# A minibinder for a TonB-dependent receptor

The target was a TonB-dependent receptor from Bacteroidia.

Target sequence: MRTFLIATIAMMLTISASATEKEKNTTVSESESSSVMVISGTITDSLTGEPLAGVEVQIEGAGVKSYTNFDGNFTFKDLTPGEYKLVTSYISYDKATEPLILNERETKVKIELENSK

Starting minibinder: PSPRARRNLKRMLERLRDEARKKGKEELAKALEEFLKLYLGENPEPASEEAAREIYERIREYGDEGVAIRFYEFFFEN

Co-folded model of the target and the binder:
């Protein structure tokens, strides 16, 4: 009645032989399937240590922005491994650039901003 | 909102007020100064929804999205 069961079994056998070869050849991408990376961090005043809320943090060239919360914390999610550059913008403070290398699932950074007195 | 959030908001508005004065945006600076004194001072009055919304819209018009987001969160999302 169901010749599809026989075809399924044959495809499973083919997958077993090809999957072993293809899985080994494509296993390199296993770390890519788990490559959802997170940058998190804290931004403070360099002199007082005060957490700074409302700081714009942008990943250069990507157009992705985040704003620090009232604890001075920010987060970027759903990133791939690689090199990133965070650019901060805040009223009355000097801009800061923070280069980062994402090679772990979570990278934490501390940024201290200098007041533009 | 936490005492930390209130302090951070006050400082954010003070910095924005000072910057607005430097840029000649005196009406924004005056509005922020009055809001700070009435609602974020030592003996604060409760801010009306109308007073807070007016300041929010002035911050948005000035173009500081980071301050606008935190201000809105403080007064309207709790």
């Amino acid at each position: 009645m169901r010749t599809f069961l026989i075809a399924t079994i044959a495809m499973m056998l083919t997958i077993s032989a090809s999957a072993t070869e293809k899985e080994k050849n494509t296993t390199v991408s296993e770390s890519e399937s788990s490559s959802v990376m997170v940058i998190s961090g804290t931004i403070t005043d360099s002199l007082t240590g005060e957490p700074l809320a409302g700081v714009e943090v942008q990943i250069e060239g990507a157009g992705v922005k985040s704003y620090t919360n009232f604890d001075g914390n920010f987060t970027f999610k759903d990133l791939t491994p690689g090199e990133y550059k965070l650019v901060t913008s805040y009223i009355s403070y000097d801009k800061a650039t923070e280069p980062l290398i994402l090679n772990e699932r979570e990278t934490k950074v501390k940024i201290e901003l200098e007041n533009s007195k | 909102p936490s005492p930390r959030a209130r302090r951070n908001l006050k400082r954010m508005l003070e910095r924005l007020r000072d910057e607005a004065r430097k840029k000649g945006k005196e009406e924004l600076a005056k509005a922020l100064e009055e809001f700070l004194k009435l609602y974020l001072g030592e003996n604060p009055e409760p801010a009306s929804e109308e007073a807070a919304r007016e300041i929010y819209e002035r911050i948005r018009e000035y173009g500081d999205e980071g301050v606008a987001i935190r201000f809105y969160e403080f007064f309207f999302e709790n």

All structures and binding effects were computed from modelled interfaces, and none was measured.

## Helix 4 and its surroundings

The first candidate, E65Q+G66L, had a far lower predicted binding strength than the starting design. On binder helix 4, Glu65 had rested against target Tyr67, while Gly66 had grazed target Gly54 and Tyr67. The candidate could not be placed reliably on the target. Glycine lets a helix approach another surface closely, so leucine may have been too bulky, although its effect could not be separated from that of Gln65.

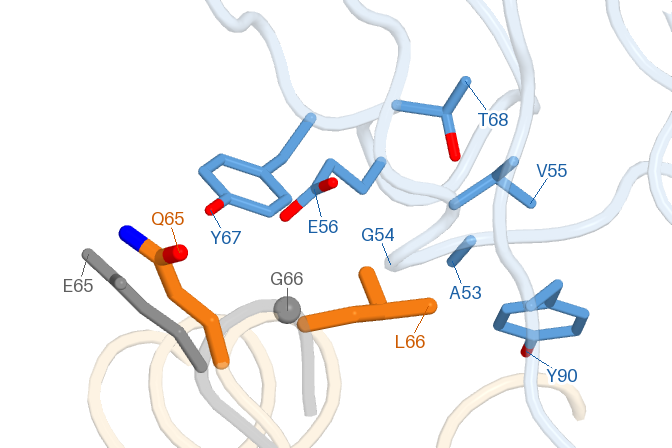
E65Q+G66L is overlaid on the earlier pose, with old side chains gray, new ones orange and target residues, including Gly54, Glu56 and Tyr67, blue. Dashes in these pictures mark polar contacts in a single prediction; a bond that most other predictions lack is treated as absent in the text.

In the model, E19D+R70Y left the binder much worse at binding the target. Binder Glu19 had lain against target Ile91, and binder Arg70 against target Asn69 and Phe70. No dependable arrangement emerged afterwards. A rigid tyrosine ring may have fitted poorly where flexible arginine had been, but the shorter acid at position 19 could also have contributed.

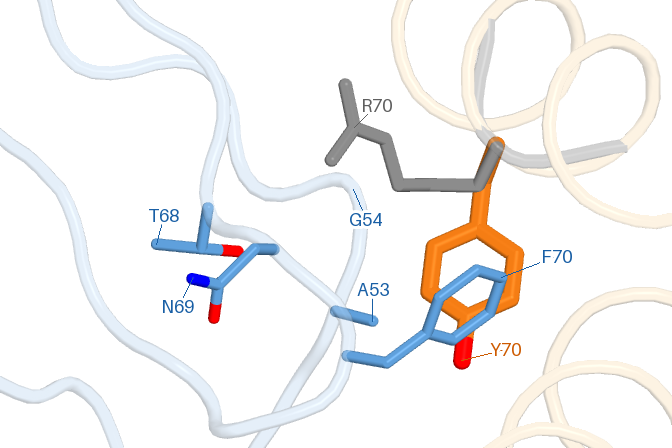
R70Y is superimposed on the earlier pose beside target Ala53, Asn69 and Phe70.

For predicted binding, I69G+F74Q was strongly detrimental. Binder Ile69 had covered target Tyr67, and binder Phe74 had met target Phe70. Glycine removed one hydrophobic side chain and glutamine replaced the other with a polar group. Depriving both target rings of a nonpolar partner plausibly explained why no convincing complex formed.

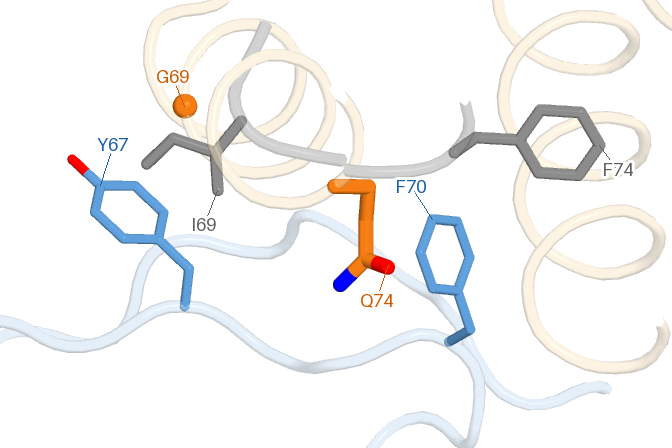
I69G+F74Q is shown with target Tyr67 and Phe70.

The computed verdict on E49R was reduced binding. Position 49, on binder helix 3, made no consistent contact with the target as either glutamate or arginine. Reversing its charge might have affected the binder's fold or overall electrostatics, but the contacts did not explain the loss.

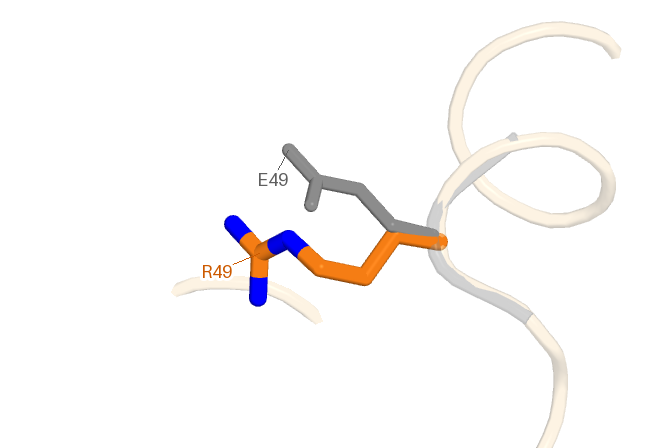
E49R is shown with the old binder overlaid on the new pose and no target residue close enough to draw.

Predicted binding strength for G66N fell far below that of the working design, which was still the starting sequence. The light contact of binder Gly66 with target Gly54 and Tyr67 gave way to an uncertain binding mode. This substitution isolated position 66 and suggested that even a modest polar side chain had no room there. A residue with little contact can matter because it is small.

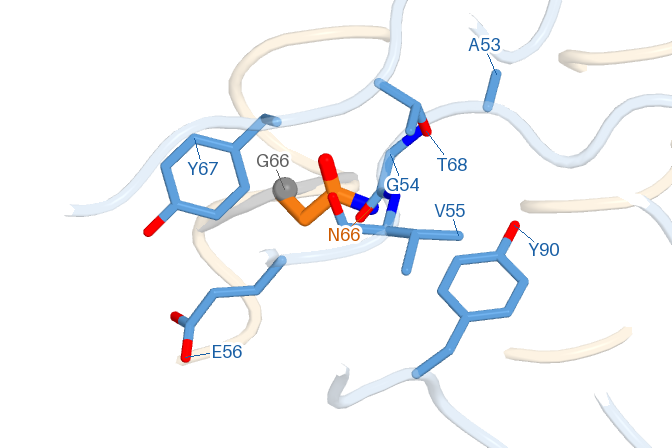
G66N is laid over the earlier pose near target Gly54, Val55, Glu56 and Tyr67.

## Helix 1 and the contacts around target Phe70 and Ile91

L9Q+F74Y appeared in the model to make the binder far worse at binding. Binder Leu9 had brushed target Phe70, and binder Phe74 had pressed against the same ring. The candidate had no well-defined position on the target. Both substitutions added polar groups, an amide and a hydroxyl, which may have spoiled a hydrophobic seat for that ring.

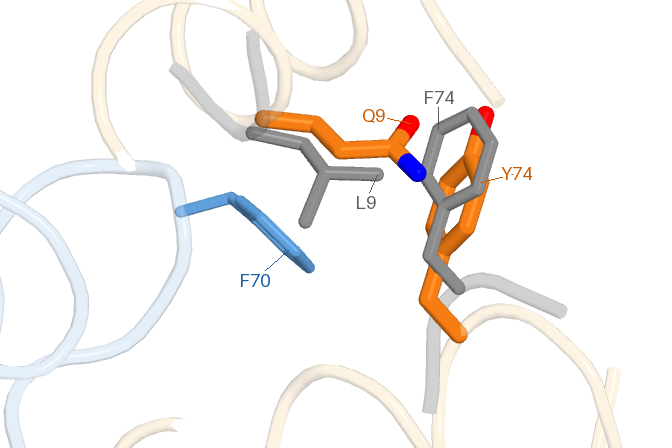
L9Q+F74Y is overlaid on the earlier pose around target Phe70.

As far as modelled binding went, A5L+R15W was highly detrimental. Binder Ala5 had sat against target Phe70, while binder Arg15 had hydrogen-bonded to target Tyr90 and lain along both Tyr90 and Tyr93. The new complex was too uncertain to interpret. Leucine may have crowded Phe70, or tryptophan may have failed to reproduce the reach and hydrogen bonding of arginine.

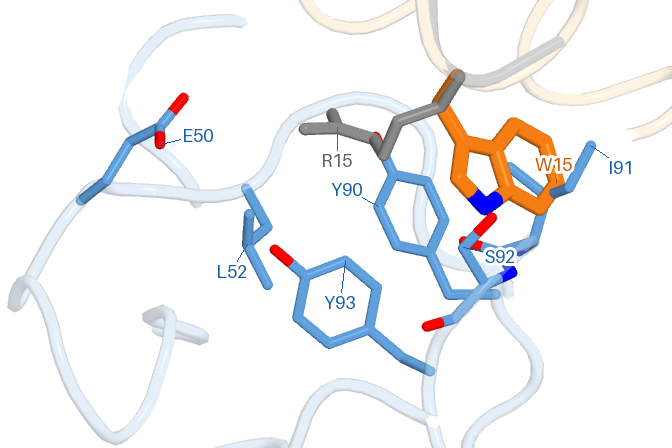
R15W is superimposed on the earlier pose near target Glu50, Leu52, Tyr90 and Tyr93.

The prediction for E19D+K22R was improved binding, and this candidate became the working design. Binder Asp19 kept the contact with target Ile91 despite its shorter side chain. Binder Arg22 just reached target Ser92, whereas Lys22 had had no regular partner, and binder Arg70 gained contact with target Ala53. Neither substitution could be credited alone. However, the tolerance of Asp19 here pointed to Tyr70 as the likelier problem in E19D+R70Y.

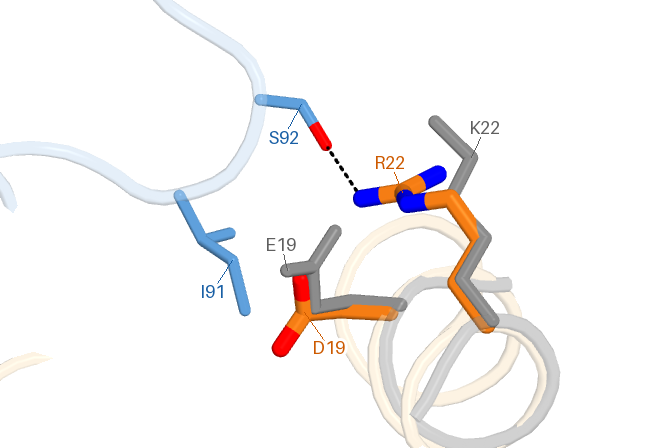
E19D+K22R is shown beside target Ile91 and Ser92.

With R70M, computed binding strength was far lower than for the new working design. Binder Arg70 had stretched across target Ala53, Asn69 and Phe70, but the methionine candidate found no reliable placement. Methionine is also long and flexible, so the loss suggested a role for arginine's charged, hydrogen-bonding tip.

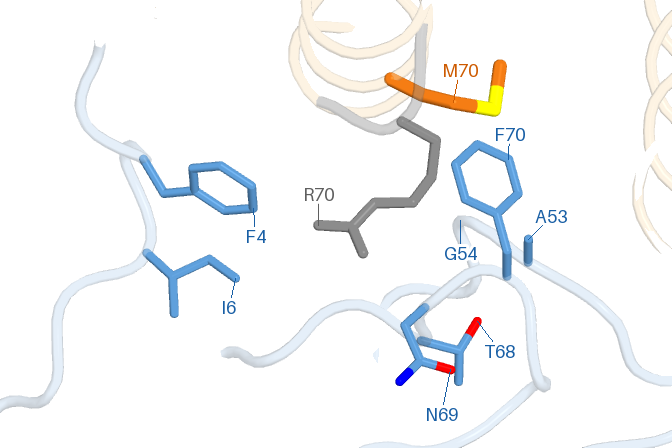
R70M is laid over the earlier pose with target residues including Ala53, Thr68, Asn69 and Phe70.

In the model, L9F left the binder better at binding the target, and it was carried forward. Where binder Leu9 had only skimmed target Phe70, Phe9 packed against it, probably because the larger aromatic side chain filled the space better.

The binder also shifted on the target. Its Arg15 gained a salt bridge to target Glu50, its Asp19 a hydrogen bond to target Ser92, and its Arg70 a hydrogen bond to the backbone of target Tyr67. In exchange, binder Asn8, Arg15 and Arg70 lost their packing against target Phe70, Tyr90 and Ala53, respectively. The benefit may therefore have been spread across the interface.

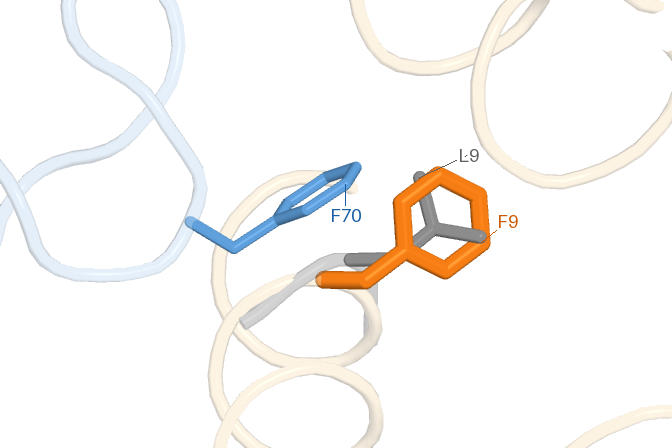
L9F is shown beside target Phe70, with the old binder overlaid on the new pose.

## The patch around target Tyr67 and the supporting scaffold

For predicted binding, I69L+R70M was detrimental. Binder Leu69 lay against target Tyr67, as isoleucine had. Binder Met70 retained contact with target Asn69 and Phe70 and added Ala53, but lost arginine's hydrogen bonds to the backbone of target Tyr67 and Thr68. Although Leu69 might have contributed, both Met70 candidates suggested that nonpolar contact could not replace the guanidinium group.

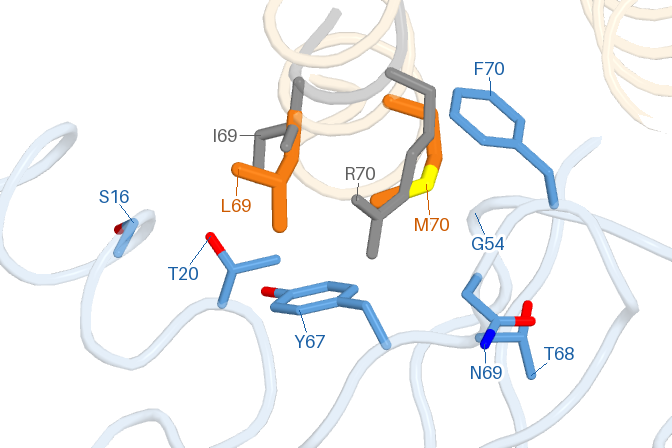
I69L+R70M is shown with target residues including Tyr67, Thr68, Asn69 and Phe70.

The modelled verdict on Y39H+R58L was essentially unchanged binding, and the pair was not adopted. Position 39 on binder helix 2 and position 58 on helix 3 had no persistent target contact before or after substitution, consistent with the neutral result.

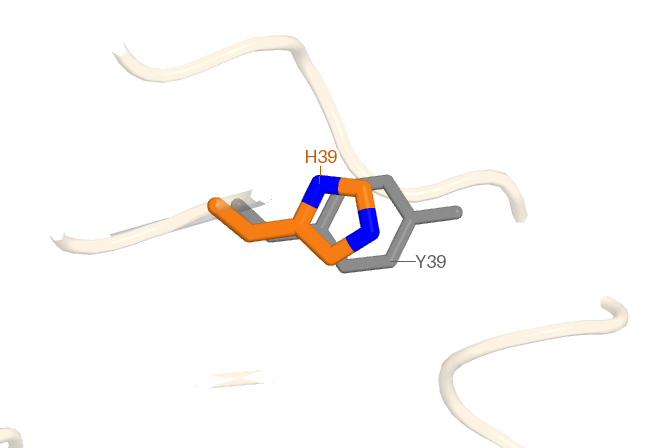
Y39H is shown with no target residue near enough to draw.

Predicted binding strength for E65F+G66K was far lower than for the working design. In that design, binder Glu65 lay near the like charge of target Glu56, and binder Gly66 still lightly touched target Gly54 and Tyr67. Removing the acid and adding lysine might have eased the repulsion, yet no credible complex resulted. Crowding at position 66 would fit this and both earlier replacements of the glycine, though bulky Phe65 was another possible cause.

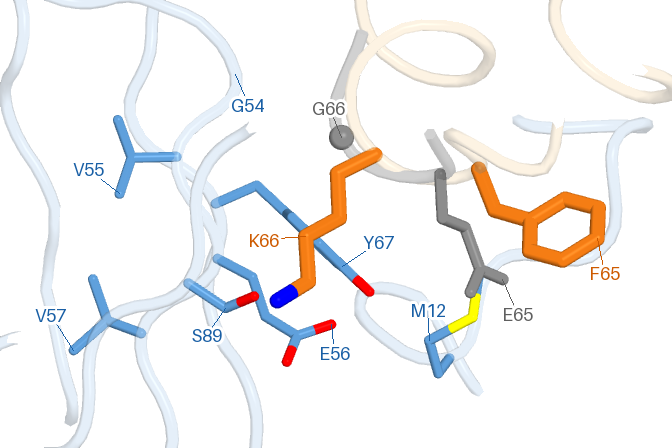
E65F+G66K is superimposed on the earlier pose near target Gly54, Glu56 and Tyr67.

Y39H+D64A appeared in the model to make the binder better at binding, and both substitutions entered the working design. Binder His39, like the tyrosine before it, made no lasting target contact. In a binder loop, Asp64 had grazed target Gly54 and Ile91, whereas Ala64 brushed only Ile91. Binder Asp19 also gained a hydrogen bond to the backbone of target Ser92. Removing a charge beside hydrophobic Ile91 was a plausible explanation, since Y39H had earlier belonged to a neutral pair, but D64A was never tested alone.

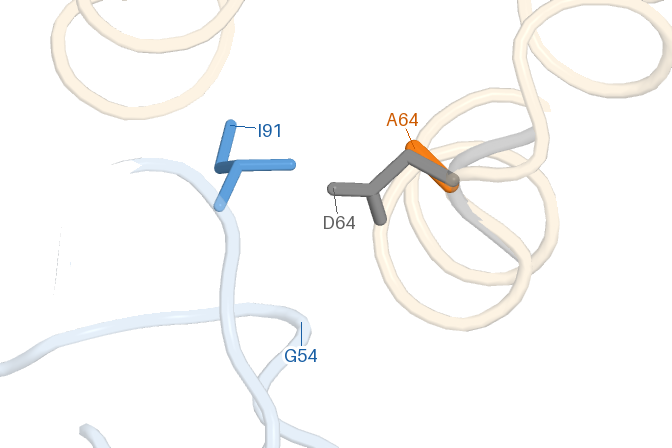
D64A is shown beside target Gly54 and Ile91.

In terms of computed binding, E65S+I69P was detrimental. Binder Glu65 and Ile69 had both leaned on target Tyr67 in the updated working design. Ser65 instead hydrogen-bonded to target Glu56, Pro69 had no stable contact, and binder Arg70 lost its bond to the backbone of target Tyr67. Proline lacks the backbone amide hydrogen used in a helix, so it may have distorted helix 4 as well as uncovering the tyrosine.

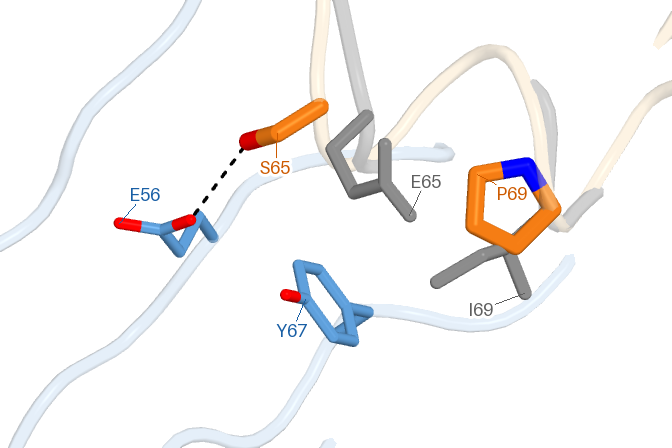
E65S+I69P is shown with target Glu56 and Tyr67.

## Helix 1 beside target Glu50 and Ala53

The predicted verdict on R11N+M12L was greatly reduced binding. Binder Arg11 had lain against target Glu50 and formed a salt bridge with it, whereas Asn11 offered only a hydrogen bond. Binder Leu12 kept methionine's contact with target Ala53 and added Tyr90. Binder Arg15 gained packing against target Tyr90 but left Leu52, and binder Ala5 lost target Phe70. The new contacts apparently did not make up for the lost charge pairing and packing, though the share of each substitution was unresolved.

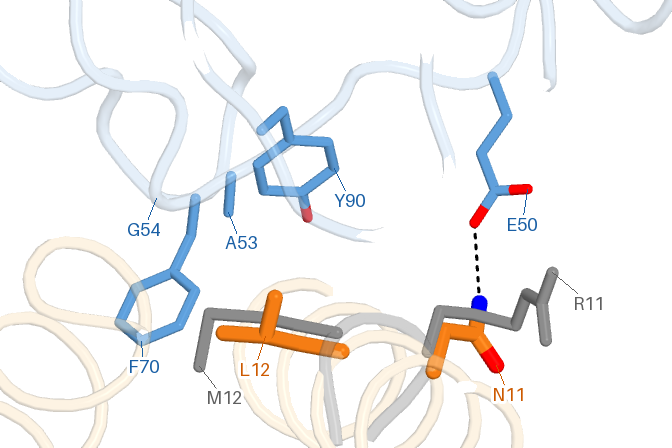
R11N+M12L is shown with target Glu50, Ala53, Phe70 and Tyr90.

## The interface as a whole

The best design was L9F+E19D+K22R+Y39H+D64A. It had a confidently modelled interface and was predicted to bind far better than the starting design.

Final sequence: PSPRARRNFKRMLERLRDDARRKGKEELAKALEEFLKLHLGENPEPASEEAAREIYERIREYGAEGVAIRFYEFFFEN

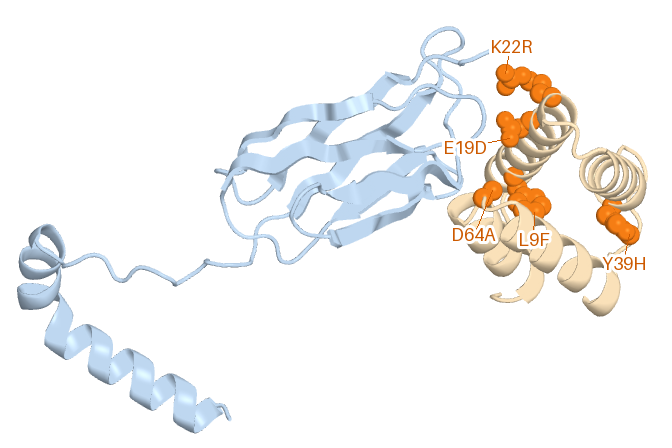
The final complex is shown with the target pale blue, the binder pale orange and the side chains that differ from the start as orange spheres.

The predictions favored a nonpolar seat for target Phe70, built from the binder's small Ala5 and aromatic Phe9 and Phe74. Other binder side chains extended the packed surface: Glu65 and Ile69 against target Tyr67, Met12 against target Ala53, and Leu16 against target Ile91.

Around this packing, the favored design placed specific polar partners. Binder Arg11 and Arg15 paired with target Glu50, with Arg15 also bonding to target Tyr90, and binder Arg4 paired with target Asp71. Binder Asp19 hydrogen-bonded to target Ser92, while binder Asn8 and Arg70 engaged the target backbone at Phe70 and at Tyr67 and Thr68, respectively.

The predictions also favored keeping glycine at binder position 66 and arginine at 70, and avoiding a charge reversal at 49. More tentatively, because the evidence came from paired substitutions, they argued against polar groups at binder positions 9 and 74, extra bulk at 5 and 15, a short neutral side chain at 11, and glycine or proline at 69.